# Mutations in a minibinder against a Roseivirga DUF4296 protein

An arginine, flanked by glutamates on one helix, marks the binding site of the target, a DUF4296 domain-containing protein from Roseivirga. A 93-residue minibinder meets this largely helical surface with its first and third helices. Every structure and every effect on binding described here is calculated, and none has been measured.

Target sequence: MKKVFLYVVVIIVFSCGKKEEGPADILSQEQMVSLLIDIREAEGKVATVTISKDSANIVYKELERRIFEKQQVDSALYQKSYDYYLLHTKKFIEITNVVIDSLKMRQQYLTSGRRSSK

Starting binder: SRRRRRRRRERRLRRALKIVRFLLERYRFFLAGRGRSRGGRRRAAEEILSKAREYVKEMLDDDDDEELAEQVLEIVKKQLKAYSIAMQIFMNA

The two are predicted to dock like this:
Amino acid sequence: MKKVFLYVVVIIVFSCGKKEEGPADILSQEQMVSLLIDIREAEGKVATVTISKDSANIVYKELERRIFEKQQVDSALYQKSYDYYLLHTKKFIEITNVVIDSLKMRQQYLTSGRRSSK
Amino acid sequence: SRRRRRRRRERRLRRALKIVRFLLERYRFFLAGRGRSRGGRRRAAEEILSKAREYVKEMLDDDDDEELAEQVLEIVKKQLKAYSIAMQIFMNA
């Protein structure tokens, strides 16, 4: 009875998905900022390693998977939310400005704590 | 009507942004290793912006699309700025 088992699994998933999302069942701007900071850092890590483009993509995709796991975010929901904010360009620019500010703060912290070695 | 013109513009914007998103996601890996120097980051960003301008021009009509094109390119510029800062964080690691 594979169809009955599938229906039960689907019902359980819907019951567990009761947490409130932002408008139109998408990630909030705050959640987008948090994810994009982590994603930009993962991209930065990969960009500084001397490896092939194909290997860089594989490594990045693993880092991305870990980000979604850590923040408990479904990657399909992230993709839907990204598309939503892209169409709402003013909001996406606001999100990106916060991400930029946060990355600048992390850069300043890390370079000031590491300056003596290099 | 104004409503019909708005829906047409939104469809064109959506198409252009999907291509820009695809471009940005592909090109971040082409920046590997190039992010270590200011010149390398600048040349990579200029290359991506040049490609984005080509795709935006191709996907958007010449009618009233100049404002839309500028909005799309502003998004690209902001994303490239974020990429540049992220690369700088790890260039001394």
């Amino acid at each position: 009875m594979k169809k009955v088992f599938l229906y039960v699994v689907v019902i359980i998933v819907f019951s567990c998905g009761k947490k409130e999302e932002g408008p139109a069942d998408i990630l909030s701007q705050e959640q987008m900022v948090s994810l994009l900071i982590d994603i930009r850092e993962a991209e930065g890590k990969v960009a500084t390693v001397t490896i092939s483009k194909d290997s860089a993509n594989i490594v990045y995709k693993e880092l991305e998977r870990r980000i979604f796991e850590k923040q408990q975010v479904d990657s399909a929901l992230y993709q839907k939310s990204y598309d939503y904010y892209l169409l709402h360009t003013k909001k996406f620019i606001e999100i990106t400005n916060v991400v930029i500010d946060s990355l600048k703060m992390r850069q300043q912290y890390l370079t000031s704590g590491r300056r003596s070695s290099k | 009507s104004r409503r019909r013109r708005r829906r047409r513009r939104e469809r064109r914007l959506r198409r252009a942004l999907k291509i820009v998103r695809f471009l940005l996601e592909r090109y971040r890996f082409f920046l590997a290793g190039r992010g270590r120097s200011r010149g390398g980051r600048r040349r990579a960003a200029e290359e991506i912006l040049s490609k984005a301008r080509e795709y935006v021009k191709e996907m958007l009509d010449d009618d009233d699309d100049e404002e839309l094109a500028e909005q799309v390119l502003e998004i690209v510029k902001k994303q490239l700025k974020a990429y540049s800062i992220a690369m700088q964080i790890f260039m001394n690691a």

Each step mutates the working design, the best so far, and is compared with it. Target residues are labelled as such, and all others belong to the binder.

## Helix 3 along the target's central arginine

Step 1 combines Arg21→Ser, Arg34→Leu, Ala82→Tyr and Ala93→Met. Arg21 forms a salt bridge with target Asp83, and Ala82 rests against target Arg40. Arg34 grazes target Ala47, while Ala93 has no lasting contact. Predicted affinity falls sharply, and no reliable complex emerges. Crowding by the tyrosine and loss of the salt bridge are both plausible causes.

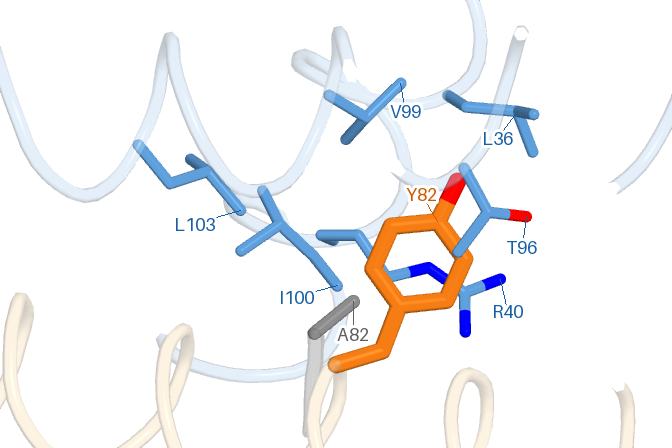
Ala82→Tyr near target Arg40, Ile100 and Leu103, with the old side chain gray, the new one orange and target residues blue. Here and below, any dashes link polar atoms that lie close in one sampled model; the text counts only contacts that most of the models share.

Step 2 makes Ile85→Met, against target Leu103 and Lys104, and Ile89→Val, against target Arg106 and Gln107. The pair is predicted to be harmless but brings no gain, so it is not kept. Met85 holds the same partners and the shorter Val89 reaches only target Gln107, suggesting some latitude in side-chain shape here.

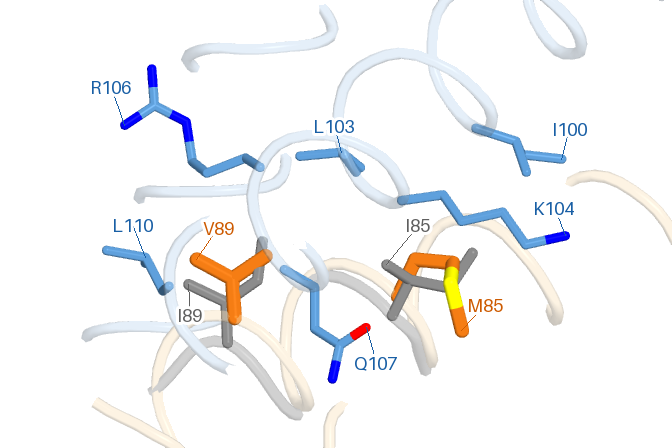
Ile85→Met and Ile89→Val beside target Leu103, Lys104, Arg106 and Gln107.

Step 3 introduces Phe29→Glu and Gln79→Glu. Phe29 lies against target Ala56, Asn57 and Tyr60, while Gln79 hydrogen-bonds to target Arg40 and Thr96. The modelled interaction gets stronger, and this becomes the working design. Glu79 keeps the bond to target Thr96 and forms a salt bridge with target Arg40, whereas Glu29 only brushes target Lys53. Charge pairing may contribute, but neither mutation is tested alone.

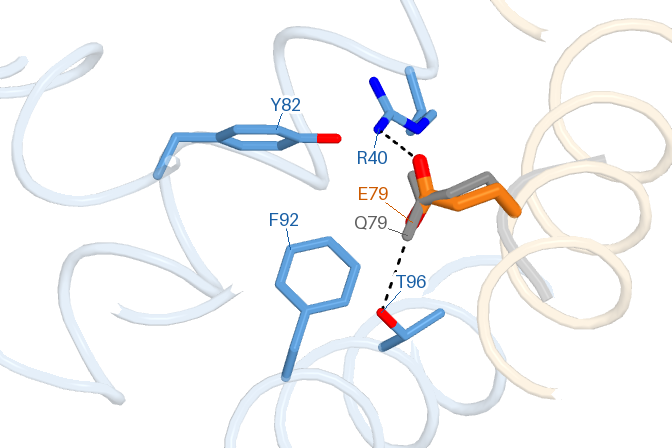
Gln79→Glu among target Arg40, Tyr82, Phe92 and Thr96.

## The patch from target Leu87 to Thr96

In step 4, Arg14→Val shortens a side chain lying on target Leu87. Gln71→His replaces one that hydrogen-bonds to target Thr89 and also touches target Lys90 and Ile93. The variant comes out behind in the prediction and is dropped. His71 preserves those contacts, but Val14 hardly reaches the leucine, and Glu79 loses its bond to target Thr96. The arginine's long aliphatic stem may supply packing that valine cannot.

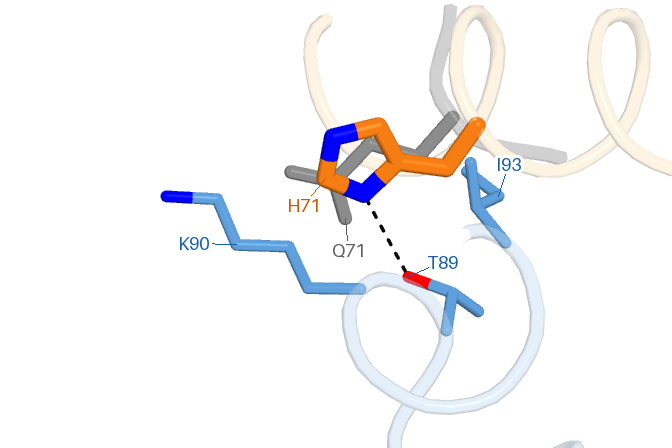
Gln71→His beside target Thr89, Lys90 and Ile93.

Step 5 changes the same glutamine with Gln71→Leu, adding Tyr83→Arg, Met91→Leu and Ala93→Gln. Tyr83 touches target Glu43 and bonds to its backbone, Met91 meets target Thr48, and Ala93 grazes target Arg114. Predicted affinity rises, and all four mutations are carried forward.

Arg83 forms a salt bridge with target Glu43, although it also lies against the like-charged target Arg40. Leu71 rests on target Thr89, Leu91 stays on target Thr48, and Gln93 has no stable partner. Elsewhere, Arg36 gains a backbone hydrogen bond from target Thr48, and Arg28 bonds to target Asn57. The added polar contacts could explain the gain, but no single mutation can be credited.

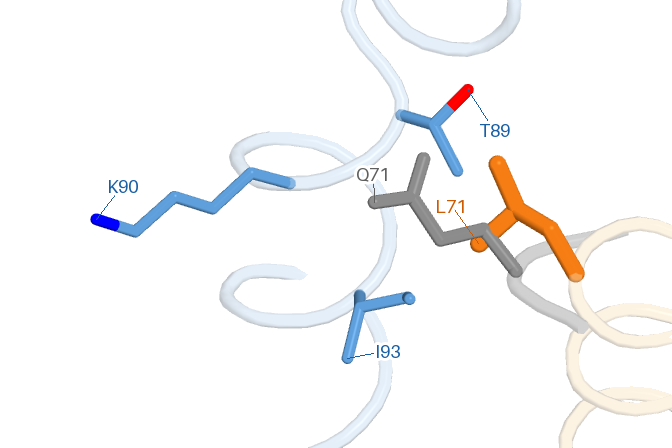
Gln71→Leu next to target Thr89, Lys90 and Ile93.

Step 6 pairs Glu79→Gln, at the salt bridge to target Arg40, with Asn92→Ser, which is in marginal contact with target Thr111 and Arg114. Predicted affinity is essentially unchanged, and the working design stands. Gln79 loses the bridge but still meets target Phe92 and bonds to target Thr96. The negative charge therefore appears dispensable in this background.

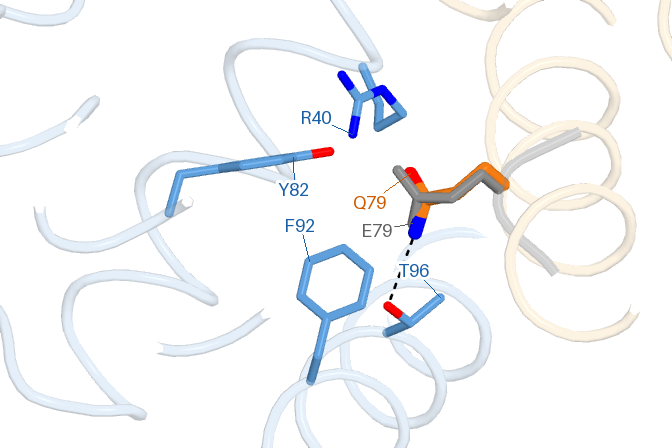
Glu79→Gln with target Arg40, Tyr82, Phe92 and Thr96.

## Target Glu43, Asp83 and their surroundings

Step 7 comprises Arg28→His, Arg83→Gln, Ala86→Ile and Gln88→Ala. Both arginines contact target Glu43, and Arg28 also reaches target Asn57 and Tyr60. Ala86 sits on target Arg40, and Gln88 bonds to target Gln107. The set is predicted to be very harmful and is discarded.

His28 has no lasting partner, Gln83 offers target Glu43 only a neutral hydrogen bond, and Ala88 scarcely touches the target. Ile86 presses on target Arg40 and Glu41. Weakened polar contacts and extra bulk at a close approach may both play a part.

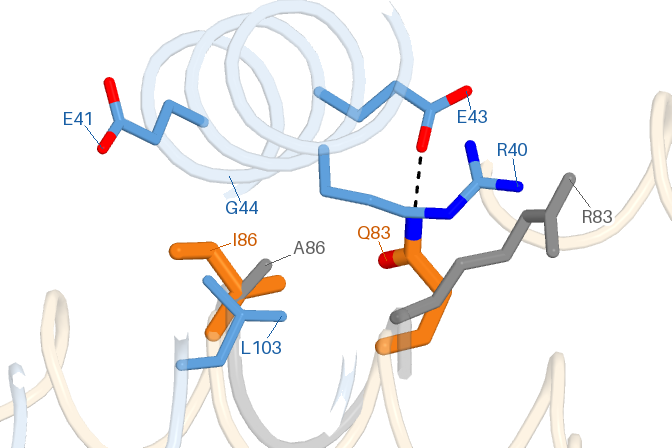
Ala86→Ile and Arg83→Gln near target Arg40, Glu41, Glu43 and Gly44.

Step 8 tests Leu17→Met, Arg21→Lys, Glu79→Leu and Lys81→Ala. Leu17 covers target Leu86 and Leu87, and Lys81 lies on target Ile100. Arg21 and Glu79 make their salt bridges to target Asp83 and Arg40, respectively. The variant comes out level in the prediction and is not adopted.

Met17 covers the same leucines and Lys21 retains the bridge, so these conservative swaps probably preserve what matters. Leu79 keeps only the packing on target Phe92, again suggesting that its position needs no charge. Ala81 nearly loses target Ile100.

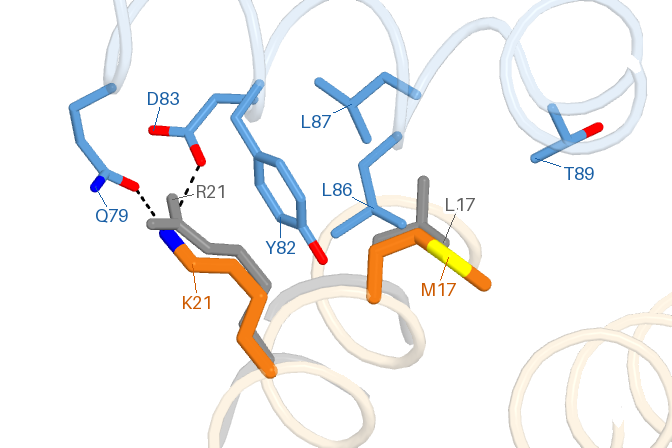
Arg21→Lys and Leu17→Met facing target Tyr82, Asp83, Leu86 and Leu87.

Step 9 brings together Arg36→Gln, Glu79→Thr, Ile85→Trp and Ala86→Tyr. Arg36 holds target Thr48, Ile85 meets target Leu103, Lys104 and Gln107, and both Glu79 and Ala86 contact target Arg40. The modelled interaction gets much weaker, with no dependable binding geometry, and the mutations are dropped. Neighbouring aromatic rings may be too large for this face of helix 3, though the other changes could contribute.

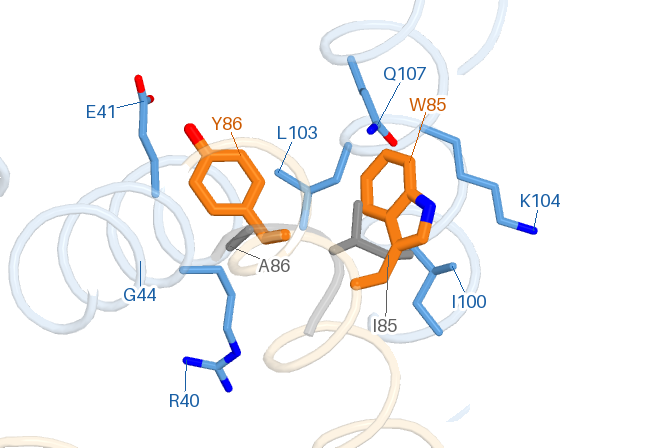
Ala86→Tyr and Ile85→Trp near target Arg40, Gly44, Leu103 and Gln107.

In step 10, Arg28→Val removes the side chain spanning target Glu43, Asn57 and Tyr60, while Lys81→Glu reverses the charge beside target Ile100. Predicted affinity falls, so neither is kept. Glu81 gains a salt bridge to target Lys104. Val28 touches target Glu43, Val46, Ala56 and Tyr60 but cannot bond to target Asn57, and Phe90 loses target Thr48. These losses may outweigh the new bridge.

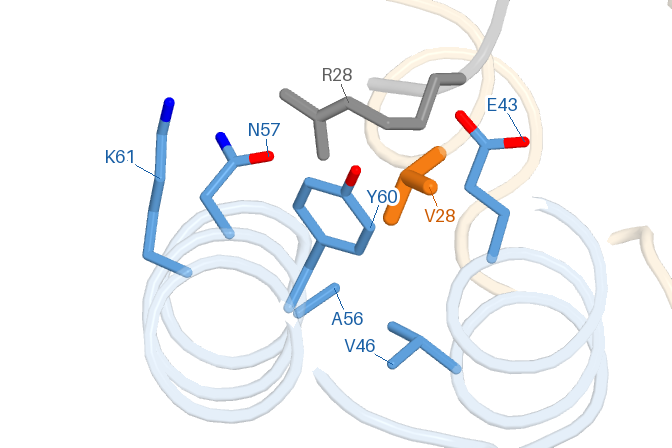
Arg28→Val among target Glu43, Val46, Ala56, Asn57 and Tyr60.

Step 11 repeats Arg28→Val with Arg21→Leu, Ile85→Val and Gln88→Leu. Arg21 bonds to target Gln79 and Asp83, Gln88 bonds to target Gln107, and Ile85 packs beside that glutamine. This combination comes out behind in the prediction and is set aside. Leu21 still lies on target Tyr82 and Leu86, Leu88 on target Gln107, and Val28 on target Glu43 and Val46. Val85 retains target Leu103 and Lys104. Nonpolar contact seems a poor substitute for the lost polar bonds.

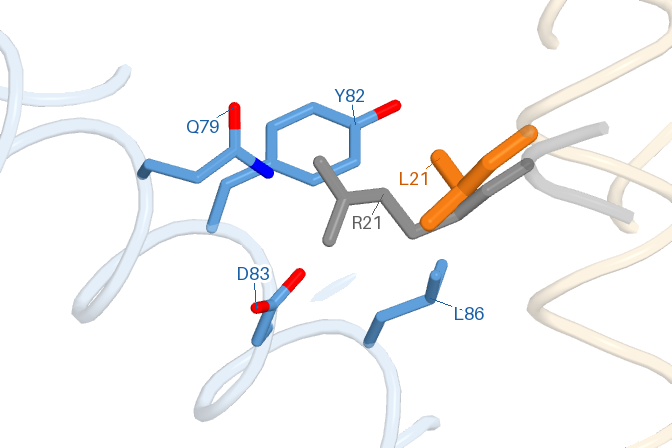
Arg21→Leu opposite target Gln79, Tyr82, Asp83 and Leu86.

## The end of helix 3 and the adjacent loop

Step 12 makes Asp62→Glu, in a loop with no stable target contact, and Ile85→Thr, against target Leu103, Lys104 and Gln107. The modelled interaction stays about the same, and the working design is retained. Glu62 remains unengaged, while Thr85 keeps target Leu103 and Lys104. Ala82 and Ala86 gain contact with target Ile100 and Leu103, respectively, perhaps compensating for the smaller side chain.

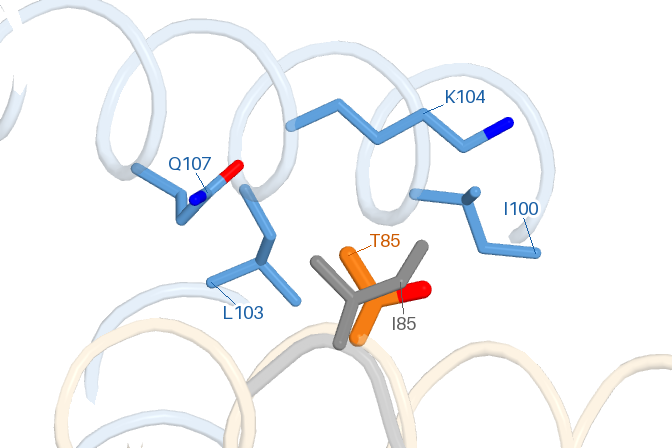
Ile85→Thr beside target Ile100, Leu103, Lys104 and Gln107.

Step 13 combines Glu79→Leu, at the bridge to target Arg40, with Phe90→Leu, whose ring covers target Glu41, Gly44, Lys45 and Thr48. Predicted affinity falls steeply, and the pair is rejected. Leu79 keeps only target Phe92, and Leu90 only target Gly44 and Lys45. Since Leu79 is tolerated in step 8, the missing ring is the likelier cause. Glycine leaves an open patch on a helix, which a flat aromatic group can cover well.

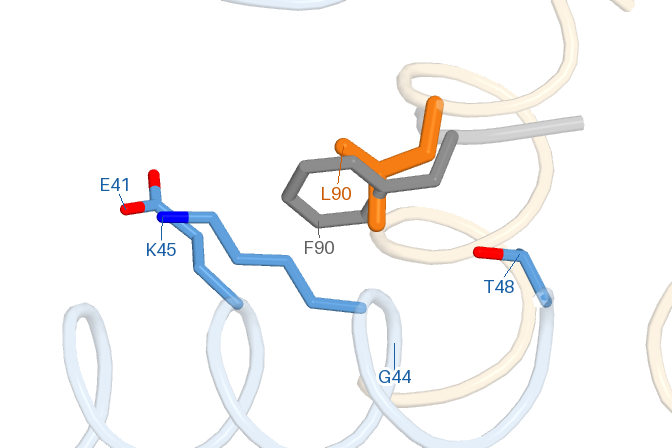
Phe90→Leu over target Glu41, Gly44, Lys45 and Thr48.

Step 14 applies Gly35→Ile and Ile89→Thr. Gly35 makes a backbone hydrogen bond with target Ala47, and Ile89 lies on target Arg106 and Gln107. Together the mutations are predicted to be harmful, and they are left out. Ile35 loses the backbone bond, and Thr89 touches only target Gln107. Valine at 89 shows the same reduced contact without penalty in step 2, which points toward the altered loop or threonine's polarity.

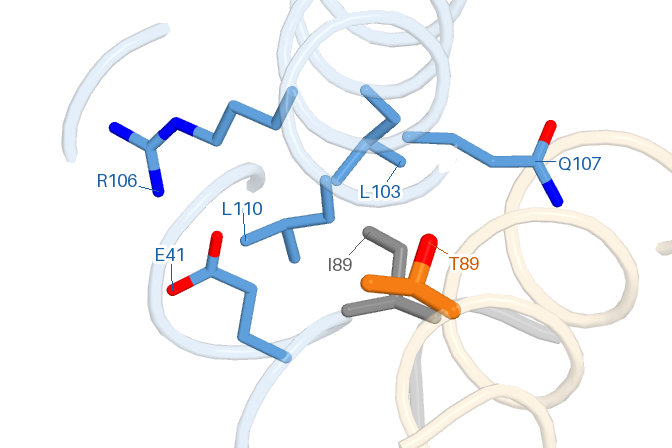
Ile89→Thr near target Leu103, Arg106, Gln107 and Leu110.

## The alanines facing target Arg40

Step 15 joins Ala82→Phe, against target Arg40, with Arg21→Asn, Arg36→Thr and Leu71→Ser. These other positions contact target Asp83, Thr48 and Thr89, respectively. The variant comes out far behind in the prediction and is discarded.

Phe82 reaches target Leu36, Arg40, Val99, Ile100 and Leu103, but the three shortened side chains only skim the surface. Gly35, Lys81 and Ala86 also lose contacts. The ring may wedge the partners apart, although the simultaneous shortenings prevent a firm assignment.

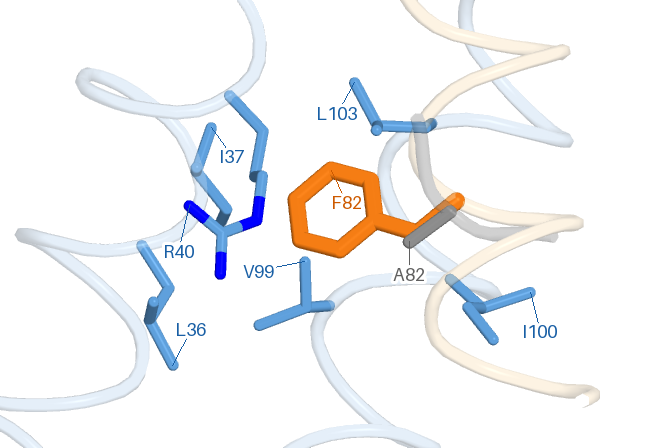
Ala82→Phe among target Leu36, Arg40, Val99, Ile100 and Leu103.

Step 16 tests Ala86→Ser, against target Arg40, with Leu17→Met, on target Leu86 and Leu87. Predicted affinity holds steady, and neither is adopted. Met17 keeps target Leu86, while Ser86 stays on target Arg40 and bonds to its backbone. Serine is probably small enough to preserve the close fit.

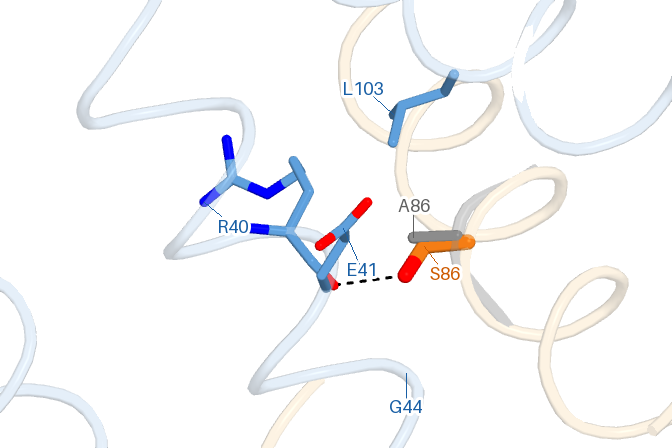
Ala86→Ser beside target Arg40, Glu41, Gly44 and Leu103.

## What the target wants from a binder

The best design is that of step 5, carrying Phe29→Glu, Gln71→Leu, Gln79→Glu, Tyr83→Arg, Met91→Leu and Ala93→Gln. It comes out far ahead of the start in the prediction, with a confidently modelled interface.

Final binder: SRRRRRRRRERRLRRALKIVRFLLERYREFLAGRGRSRGGRRRAAEEILSKAREYVKEMLDDDDDEELAELVLEIVKKELKARSIAMQIFLNQ

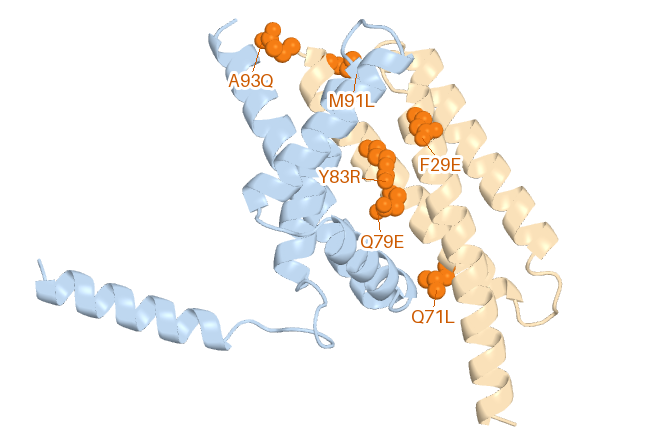
The final complex, with the target pale blue, the binder pale orange and side chains that differ from the start as orange spheres.

The predictions favor a close-fitting helix 3, with small residues at 82 and 86 against target Arg40, an aromatic ring at 90 over target Gly44, and arginine at 83 beside target Glu43. On helix 1, they favor a positive charge at 21 for target Asp83, a long polar side chain at 28 reaching target Asn57, and long aliphatic groups at 14 and 17 over the target's leucines. In the loop, Gly35 and Arg36 bond to the backbone of target Ala47 and Thr48.

Position 79 accepts glutamate, glutamine or leucine against target Phe92, and position 85 accepts isoleucine, methionine or threonine. Because the mutations come in groups, these preferences are inferences. The predictions argue against adding bulk at 82 or 86, trimming Phe90, replacing Gly35 with a branched residue, and exchanging the contacting arginines for shorter, uncharged side chains.